Engineer: The target is a DUF1376 domain-containing protein: MLKIKNWEKFNLYSAKNPRYQKKMTWFKFYGTDYINNIEIHKLSFEQKAILVELWCLGSESDGVLPENFEIAFRLHYPIDFIEKIIGELFTRGWLEDYYQSASIEKIREEKRREDIVLDKFNEFWEVWPKGNRKVNRVGCLKLWQSQKLEEIGDKIINHVKIMSDTDWKKDNGQWIPMPATYLRQSRFDTDVAPKRKVWEGGV
The starting minibinder is: GKYEYQIYAGVKSKNGYEPLNLRLETDKKISVEEIKEKIIEQAYEVYKKRKDKEKLRFKFAFKANGVLYLFSLNAKELERYMRSR

Co-folded model of the target and the binder:
Amino acid sequence: MLKIKNWEKFNLYSAKNPRYQKKMTWFKFYGTDYINNIEIHKLSFEQKAILVELWCLGSESDGVLPENFEIAFRLHYPIDFIEKIIGELFTRGWLEDYYQSASIEKIREEKRREDIVLDKFNEFWEVWPKGNRKVNRVGCLKLWQSQKLEEIGDKIINHVKIMSDTDWKKDNGQWIPMPATYLRQSRFDTDVAPKRKVWEGGV
Amino acid sequence: GKYEYQIYAGVKSKNGYEPLNLRLETDKKISVEEIKEKIIEQAYEVYKKRKDKEKLRFKFAFKANGVLYLFSLNAKELERYMRSR
Repeated sequence: MLKIKNWEKFNLYSAKNPRYQKKMTWFKFYGTDYINNIEIHKLSFEQKAILVELWCLGSESDGVLPENFEIAFRLHYPIDFIEKIIGELFTRGWLEDYYQSASIEKIREEKRREDIVLDKFNEFWEVWPKGNRKVNRVGCLKLWQSQKLEEIGDKIINHVKIMSDTDWKKDNGQWIPMPATYLRQSRFDTDVAPKRKVWEGGV
Repeated sequence: GKYEYQIYAGVKSKNGYEPLNLRLETDKKISVEEIKEKIIEQAYEVYKKRKDKEKLRFKFAFKANGVLYLFSLNAKELERYMRSR
């Protein structure tokens, strides 16, 4: 699917304002800006006419255009003519690929999230004390991902560092748990519970 | 050649979009991917001669097998594509 480039320029309503999040059946046309735009004057009569009609169709769906067959049907033109003009308008920057652009952005965002998760897990693994019980990295990563532990990753890493310098140093490190056991049992939450009763005494 | 392809092309610079005249004719019908490759090769010849290379963005449309294909390449993507072929 295609989208009109910079469609938000035709929409006066903020997408963040609940009163104005409805579909619009009209759009604002700035006639002086249109006449004074040199890029408009590079277009043929046919290209200008179709561009305006595409804006009309785009107003029905927040600047998103239907498929080329529907455009040709709605505007009463042969499909080959519509495809020619759409190709010309696209390559001149008046239209953009809506699905392809959204898919690329989604893929990039997903990869960035995966990299962040992996980086935080690797930091956790590196701070875990060395020894014969530091095993099952793959299982630990799966636990980390399934519980979304990167969201509290700094808390977990800090807890491991503290324990490594305190309780886990005792008795030649014999009390260091396996990492998977630590994660599965949420032992990063088994630190000291506060002894205050704020709600009972403070109200 | 026997097969001529409908190609639309343009390049964006700091001065806006300008059309590119790309022409492709072949003796045999070639695949969609081969058409895309030949379009990119022609765009690269234009790209090599430009002084503002790093700011260029190319946009293409072509018709094959009754379908209109659309794609875009910036300077980085164009260089990467040409290195990898």
All structures and binding outcomes here are computed, not measured.

What does P19→K do in the binder?

Analyst: Predicted affinity decreases. P19, in strand 3, has no stable target contact, and the lysine variant yields no reliable pose. Repulsion from the target's nearby R92 is a possible cause.

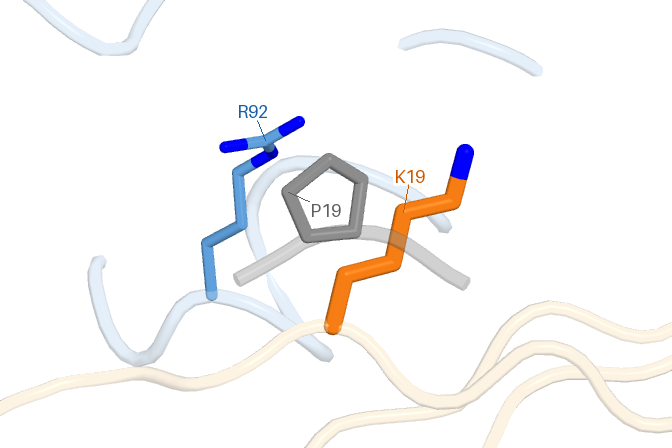
P19→K beside the target's R92, with the old side chain gray, the new one orange and target residues blue. In every panel, a dashed line is a polar contact in that particular model; the text goes by what most predictions agree on, which may be fewer bonds.

Engineer: And P19→T + K59→R?

Analyst: The pair is predicted to bind more tightly and becomes the working design. T19 hydrogen-bonds to the target's R92. In strand 5, R59 keeps lysine's hydrogen bonds to the target's F90 and L95 backbone and its packing on F90 and T91. It also reaches G93, though it sits near the like-charged K5.

Elsewhere, the binder's Y17 gains contacts with the target's E39 and K42, and its K12 no longer lies close to K5. Neither substitution can take the credit alone.

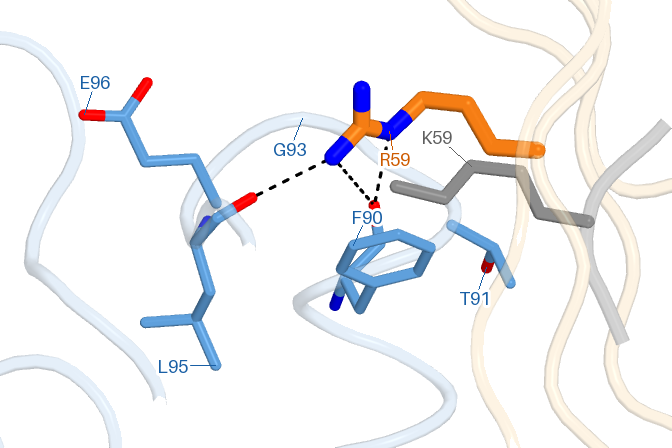
K59→R with the target's F90, T91, G93, L95 and E96.

Engineer: What about Y17→F + L68→T?

Analyst: That is expected to hurt badly, and no dependable pose emerges. Y17, in strand 3, rests against the target's E39, R92 and G93 and makes backbone hydrogen bonds with E39, K42 and R92. L68, in strand 6, only grazes the target around E83. Losing either the tyrosine hydroxyl or leucine's nonpolar bulk could be responsible.

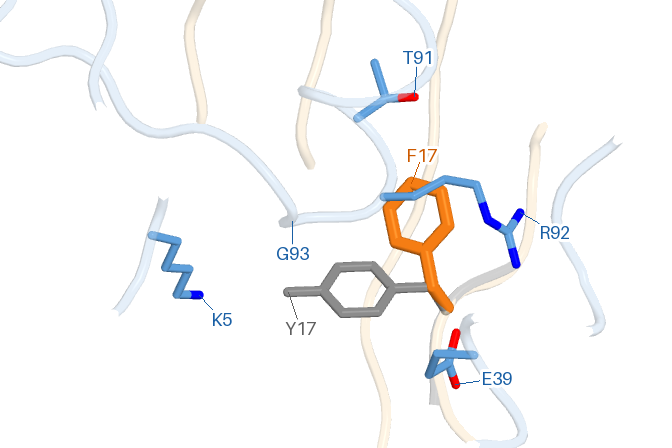
Y17→F laid onto the earlier pose, near the target's E39, R92 and G93.

Engineer: How does G10→D fare?

Analyst: Predicted affinity falls sharply, with no trustworthy pose. G10, in strand 2, just brushes the target's T91. There may be no room for a charged side chain where glycine has only a hydrogen.

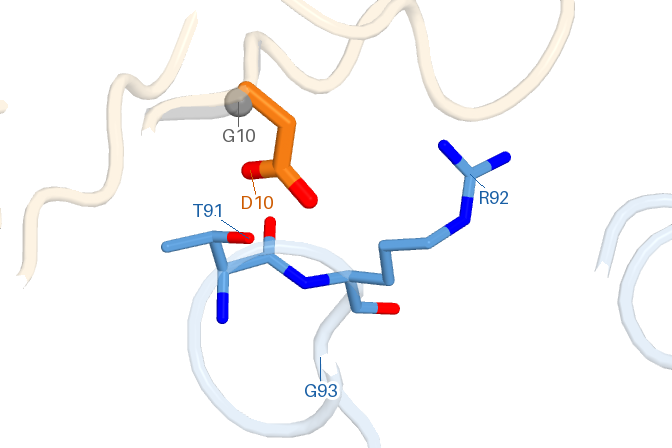
G10→D laid onto the earlier pose, beside the target's T91, R92 and G93.

Engineer: What happens with R59→Y?

Analyst: Predicted binding is about the same, and R59 stays. Tyrosine still packs on the target's F90 and T91 but gives up the backbone hydrogen bonds and the G93 contact. The like-charge pairing with the target's K5 disappears, and the binder's Y17 now hydrogen-bonds to that lysine, so gains may offset losses.

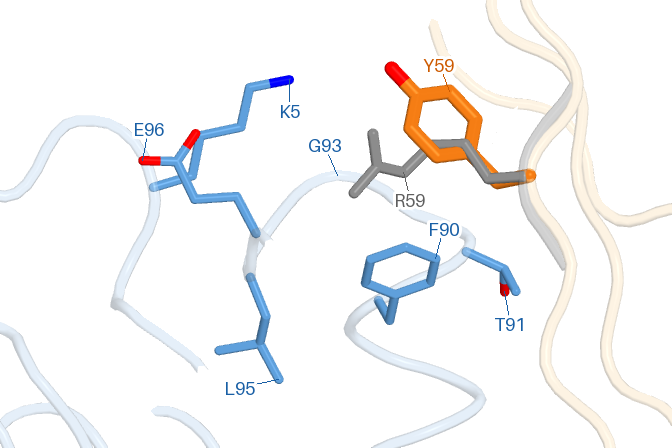
R59→Y with the target's K5, F90, T91 and L95.

Engineer: And K36→Q, in helix 1?

Analyst: Predicted affinity is essentially unchanged, so it isn't kept. K36 has no lasting target contact, and glutamine merely skims the target's I104.

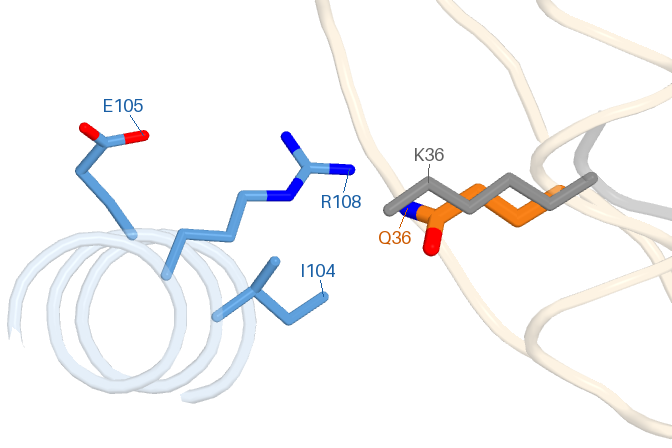
K36→Q near the target's I104, E105 and R108.

Engineer: What about E33→V, in the same helix?

Analyst: It is expected to make little difference, and E33 stays. Neither side chain engages the target consistently, which probably explains the indifference to charge.

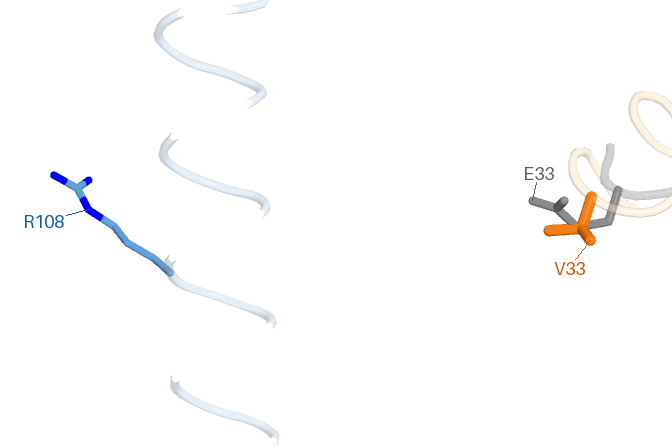
E33→V near the target's R108.

Engineer: What does A9→N do?

Analyst: The variant is predicted to bind much more weakly. Both residues, in strand 2, touch the target's T91 only lightly. However, the binder's Y17 loses its backbone hydrogen bond with R92, and its K12 again approaches the target's K5. Asparagine suits strands poorly and may disturb the sheet, though the local contact doesn't explain so large a drop.

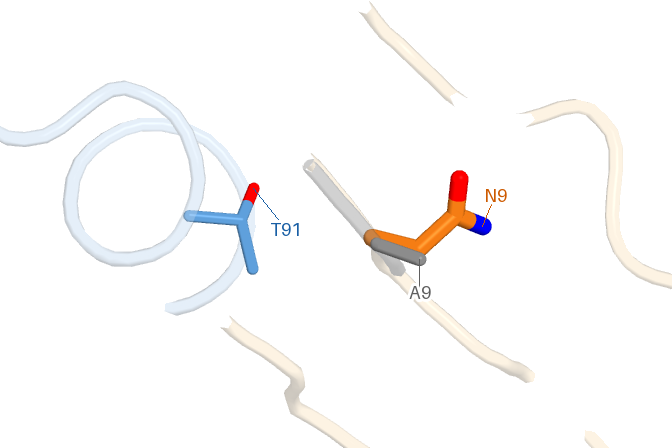
A9→N beside the target's T91, with the old binder laid onto the new pose.

Engineer: And R80→K?

Analyst: Predicted affinity holds level, and R80 remains. This helix 2 position keeps its positive charge and makes no persistent target contact either way.

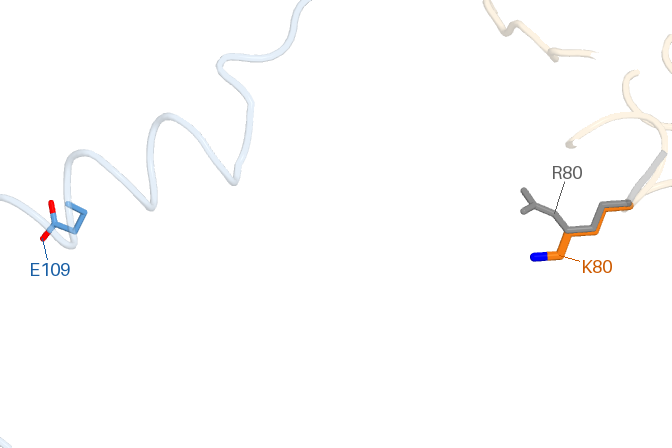
R80→K near the target's E109.

Engineer: How does K36→R + R59→E turn out?

Analyst: It is expected to hurt greatly, leaving no reliable pose. Position 36 is peripheral, so suspicion falls on E59, although this step doesn't isolate it. Glutamate cannot donate arginine's hydrogen bonds to the target's F90 and L95 backbone. Tyrosine manages without those, so the likelier trouble is a negative charge facing backbone carbonyls, with poorer packing on F90 and T91.

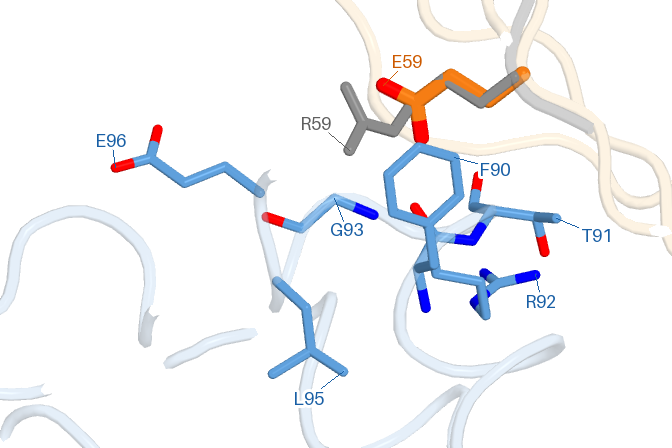
R59→E laid onto the earlier pose, with the target's F90, T91, L95 and E96.

Engineer: What about N15→D + L70→F?

Analyst: Predicted affinity increases, and both enter the working design. Loop residue 15 has only glancing contact with the target's E39 and K42, before and after. In strand 6, F70 keeps leucine's packing on the target's L2 and F90 and adds I86. Fuller coverage of that hydrophobic patch is a plausible reason, but D15 may contribute too.

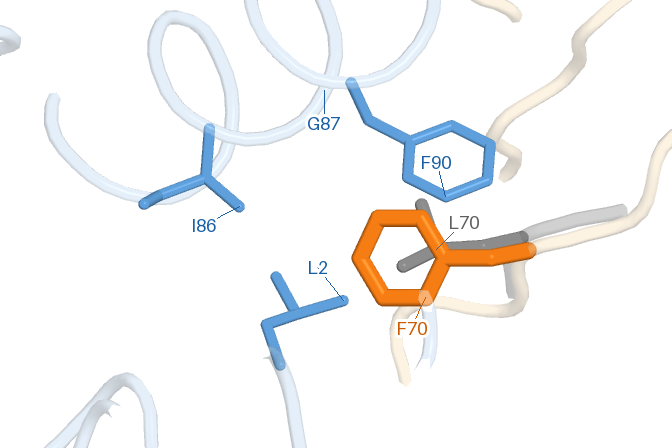
L70→F with the target's L2, I86, G87 and F90.

Engineer: And K63→R + F70→L?

Analyst: This version is predicted to bind more weakly. In strand 5, R63 preserves the salt bridges to the target's D80 and E83 but loses lysine's packing on E83. L70 gives up the target's I86. That fits a preference for phenylalanine, though either loss could matter.

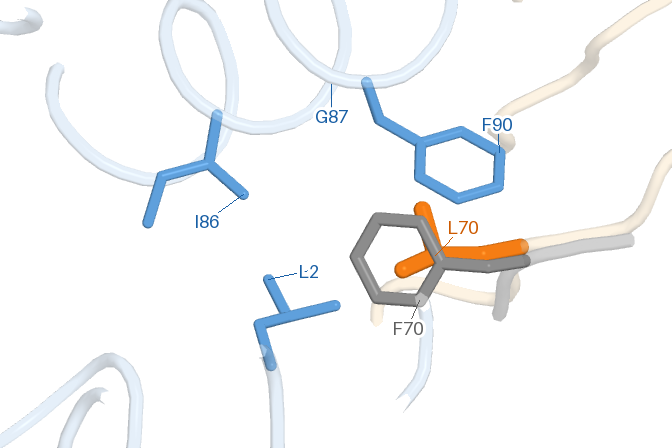
F70→L with the target's L2, I86, G87 and F90.

Engineer: What does K63→E do?

Analyst: Predicted affinity drops steeply, and the pose becomes uncertain. Glutamate puts a negative charge where lysine pairs with the target's D80 and E83, presumably turning attraction into repulsion.

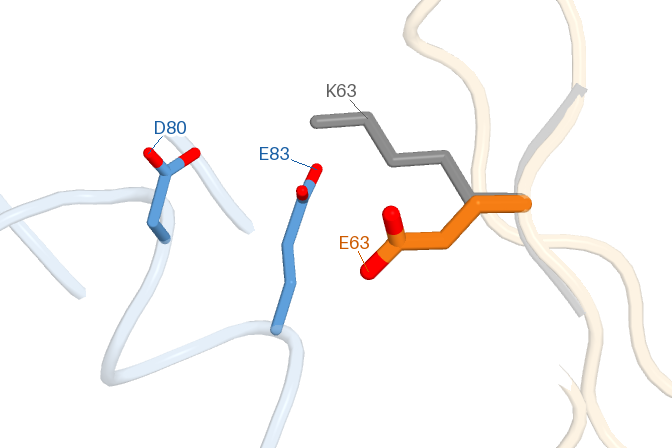
K63→E with the target's D80 and E83.

Engineer: How about Y69→R?

Analyst: It is expected to help, and it joins the working design. Y69, in strand 6, has no regular target contact, whereas arginine forms a salt bridge with the target's D115. The binder's S31 now packs on D119, and its V32 packs on D115 and makes a backbone hydrogen bond with D119. The long, positive side chain seems to draw this acidic helix into the interface.

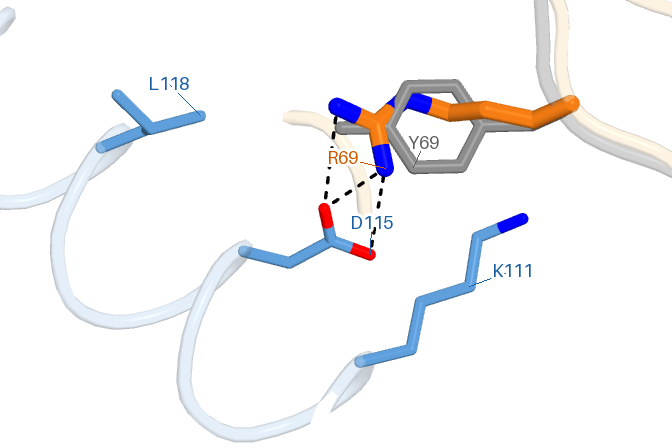
Y69→R with the target's K111, D115 and L118, the old binder laid onto the new pose.

Engineer: And F70→D?

Analyst: Binding is predicted to be far weaker, with no credible pose. A short, charged side chain replaces the ring lying on the target's L2, I86 and F90. That probably sacrifices the packing and makes the patch costly to bury.

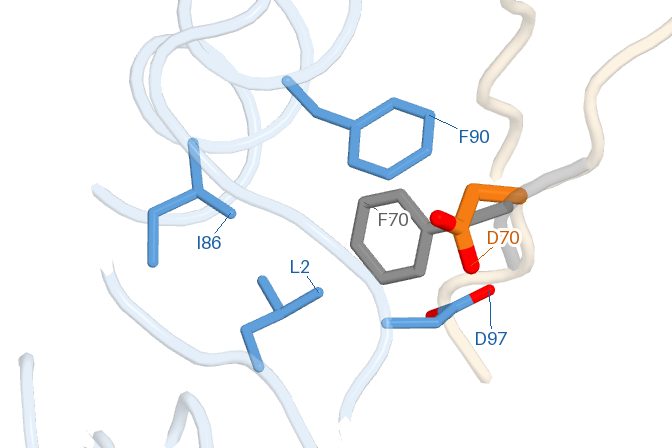
F70→D laid onto the earlier pose, with the target's L2, I86, F90 and D97.

Engineer: What happens with R59→W + A61→L?

Analyst: Predicted affinity decreases greatly, and no pose is well supported. A61, in strand 5, sits against the target's G87, where leucine may be too large. Tryptophan could also crowd F90 and T91, although tyrosine's ring is tolerated there. The two effects can't be separated.

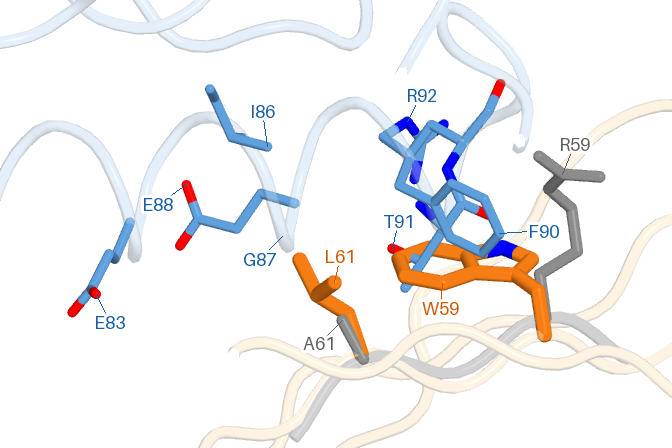
R59→W + A61→L laid onto the earlier pose, with the target's G87, F90 and T91.

Engineer: And Y17→L + F71→L?

Analyst: The pair is predicted to bind much more weakly, so the working design stands. L17 keeps only the packing on the target's R92, losing E39, G93 and the backbone hydrogen bonds. In strand 6, residue 71 trades a faint touch on the target's F90 for packing on I104. The binder shifts, and its S31 and V32 lose hold of the target's D115 and D119. Either substitution might cause that movement.

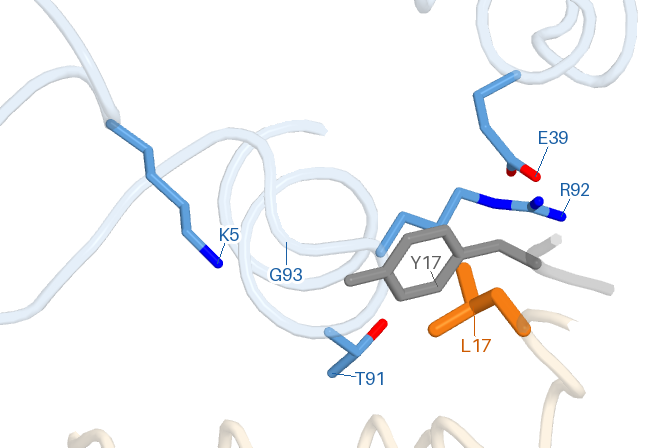
Y17→L with the target's E39, R92 and G93.

Engineer: Which design comes out best overall?

Analyst: The one carrying N15→D + P19→T + K59→R + Y69→R + L70→F. It is predicted to bind far more tightly than the start, and its interface is modelled with confidence.

Its sequence is: GKYEYQIYAGVKSKDGYETLNLRLETDKKISVEEIKEKIIEQAYEVYKKRKDKEKLRFRFAFKANGVLRFFSLNAKELERYMRSR

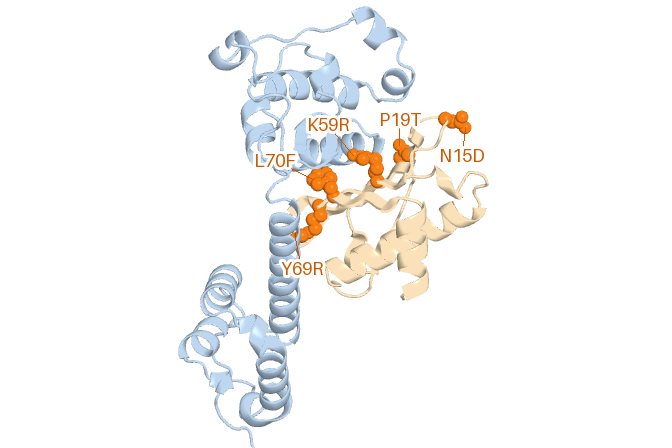
The final complex, with the target pale blue, the binder pale orange and side chains that differ from the start as orange spheres.

Engineer: So what does this target want from a binder?

Analyst: The predictions favor a hydrophobic center flanked by complementary charges. Binder position 70 needs a nonpolar side chain on the target's L2, I86 and F90, with phenylalanine in the best design. Positive residues suit the acidic sites: K63 opposite the target's D80 and E83, and R69 opposite D115. The binder's S31, V32 and N65 extend that second site to D119.

Position 59 needs a side chain that packs on the target's F90 and T91, and arginine and tyrosine serve about equally. The binder's Y17 and T19 hold the region around the target's R92, while Y8 lies on K84, G87 and E88. Y17 looks worth keeping, although it only ever changes alongside another residue.

The predictions argue against aspartate at binder positions 10 and 70, glutamate at 63, lysine at 19 and asparagine at 9. Less certainly, they disfavor glutamate at 59 and added bulk at 61. The single substitutions at 33, 36 and 80, outside the main interface, offer no predicted gain.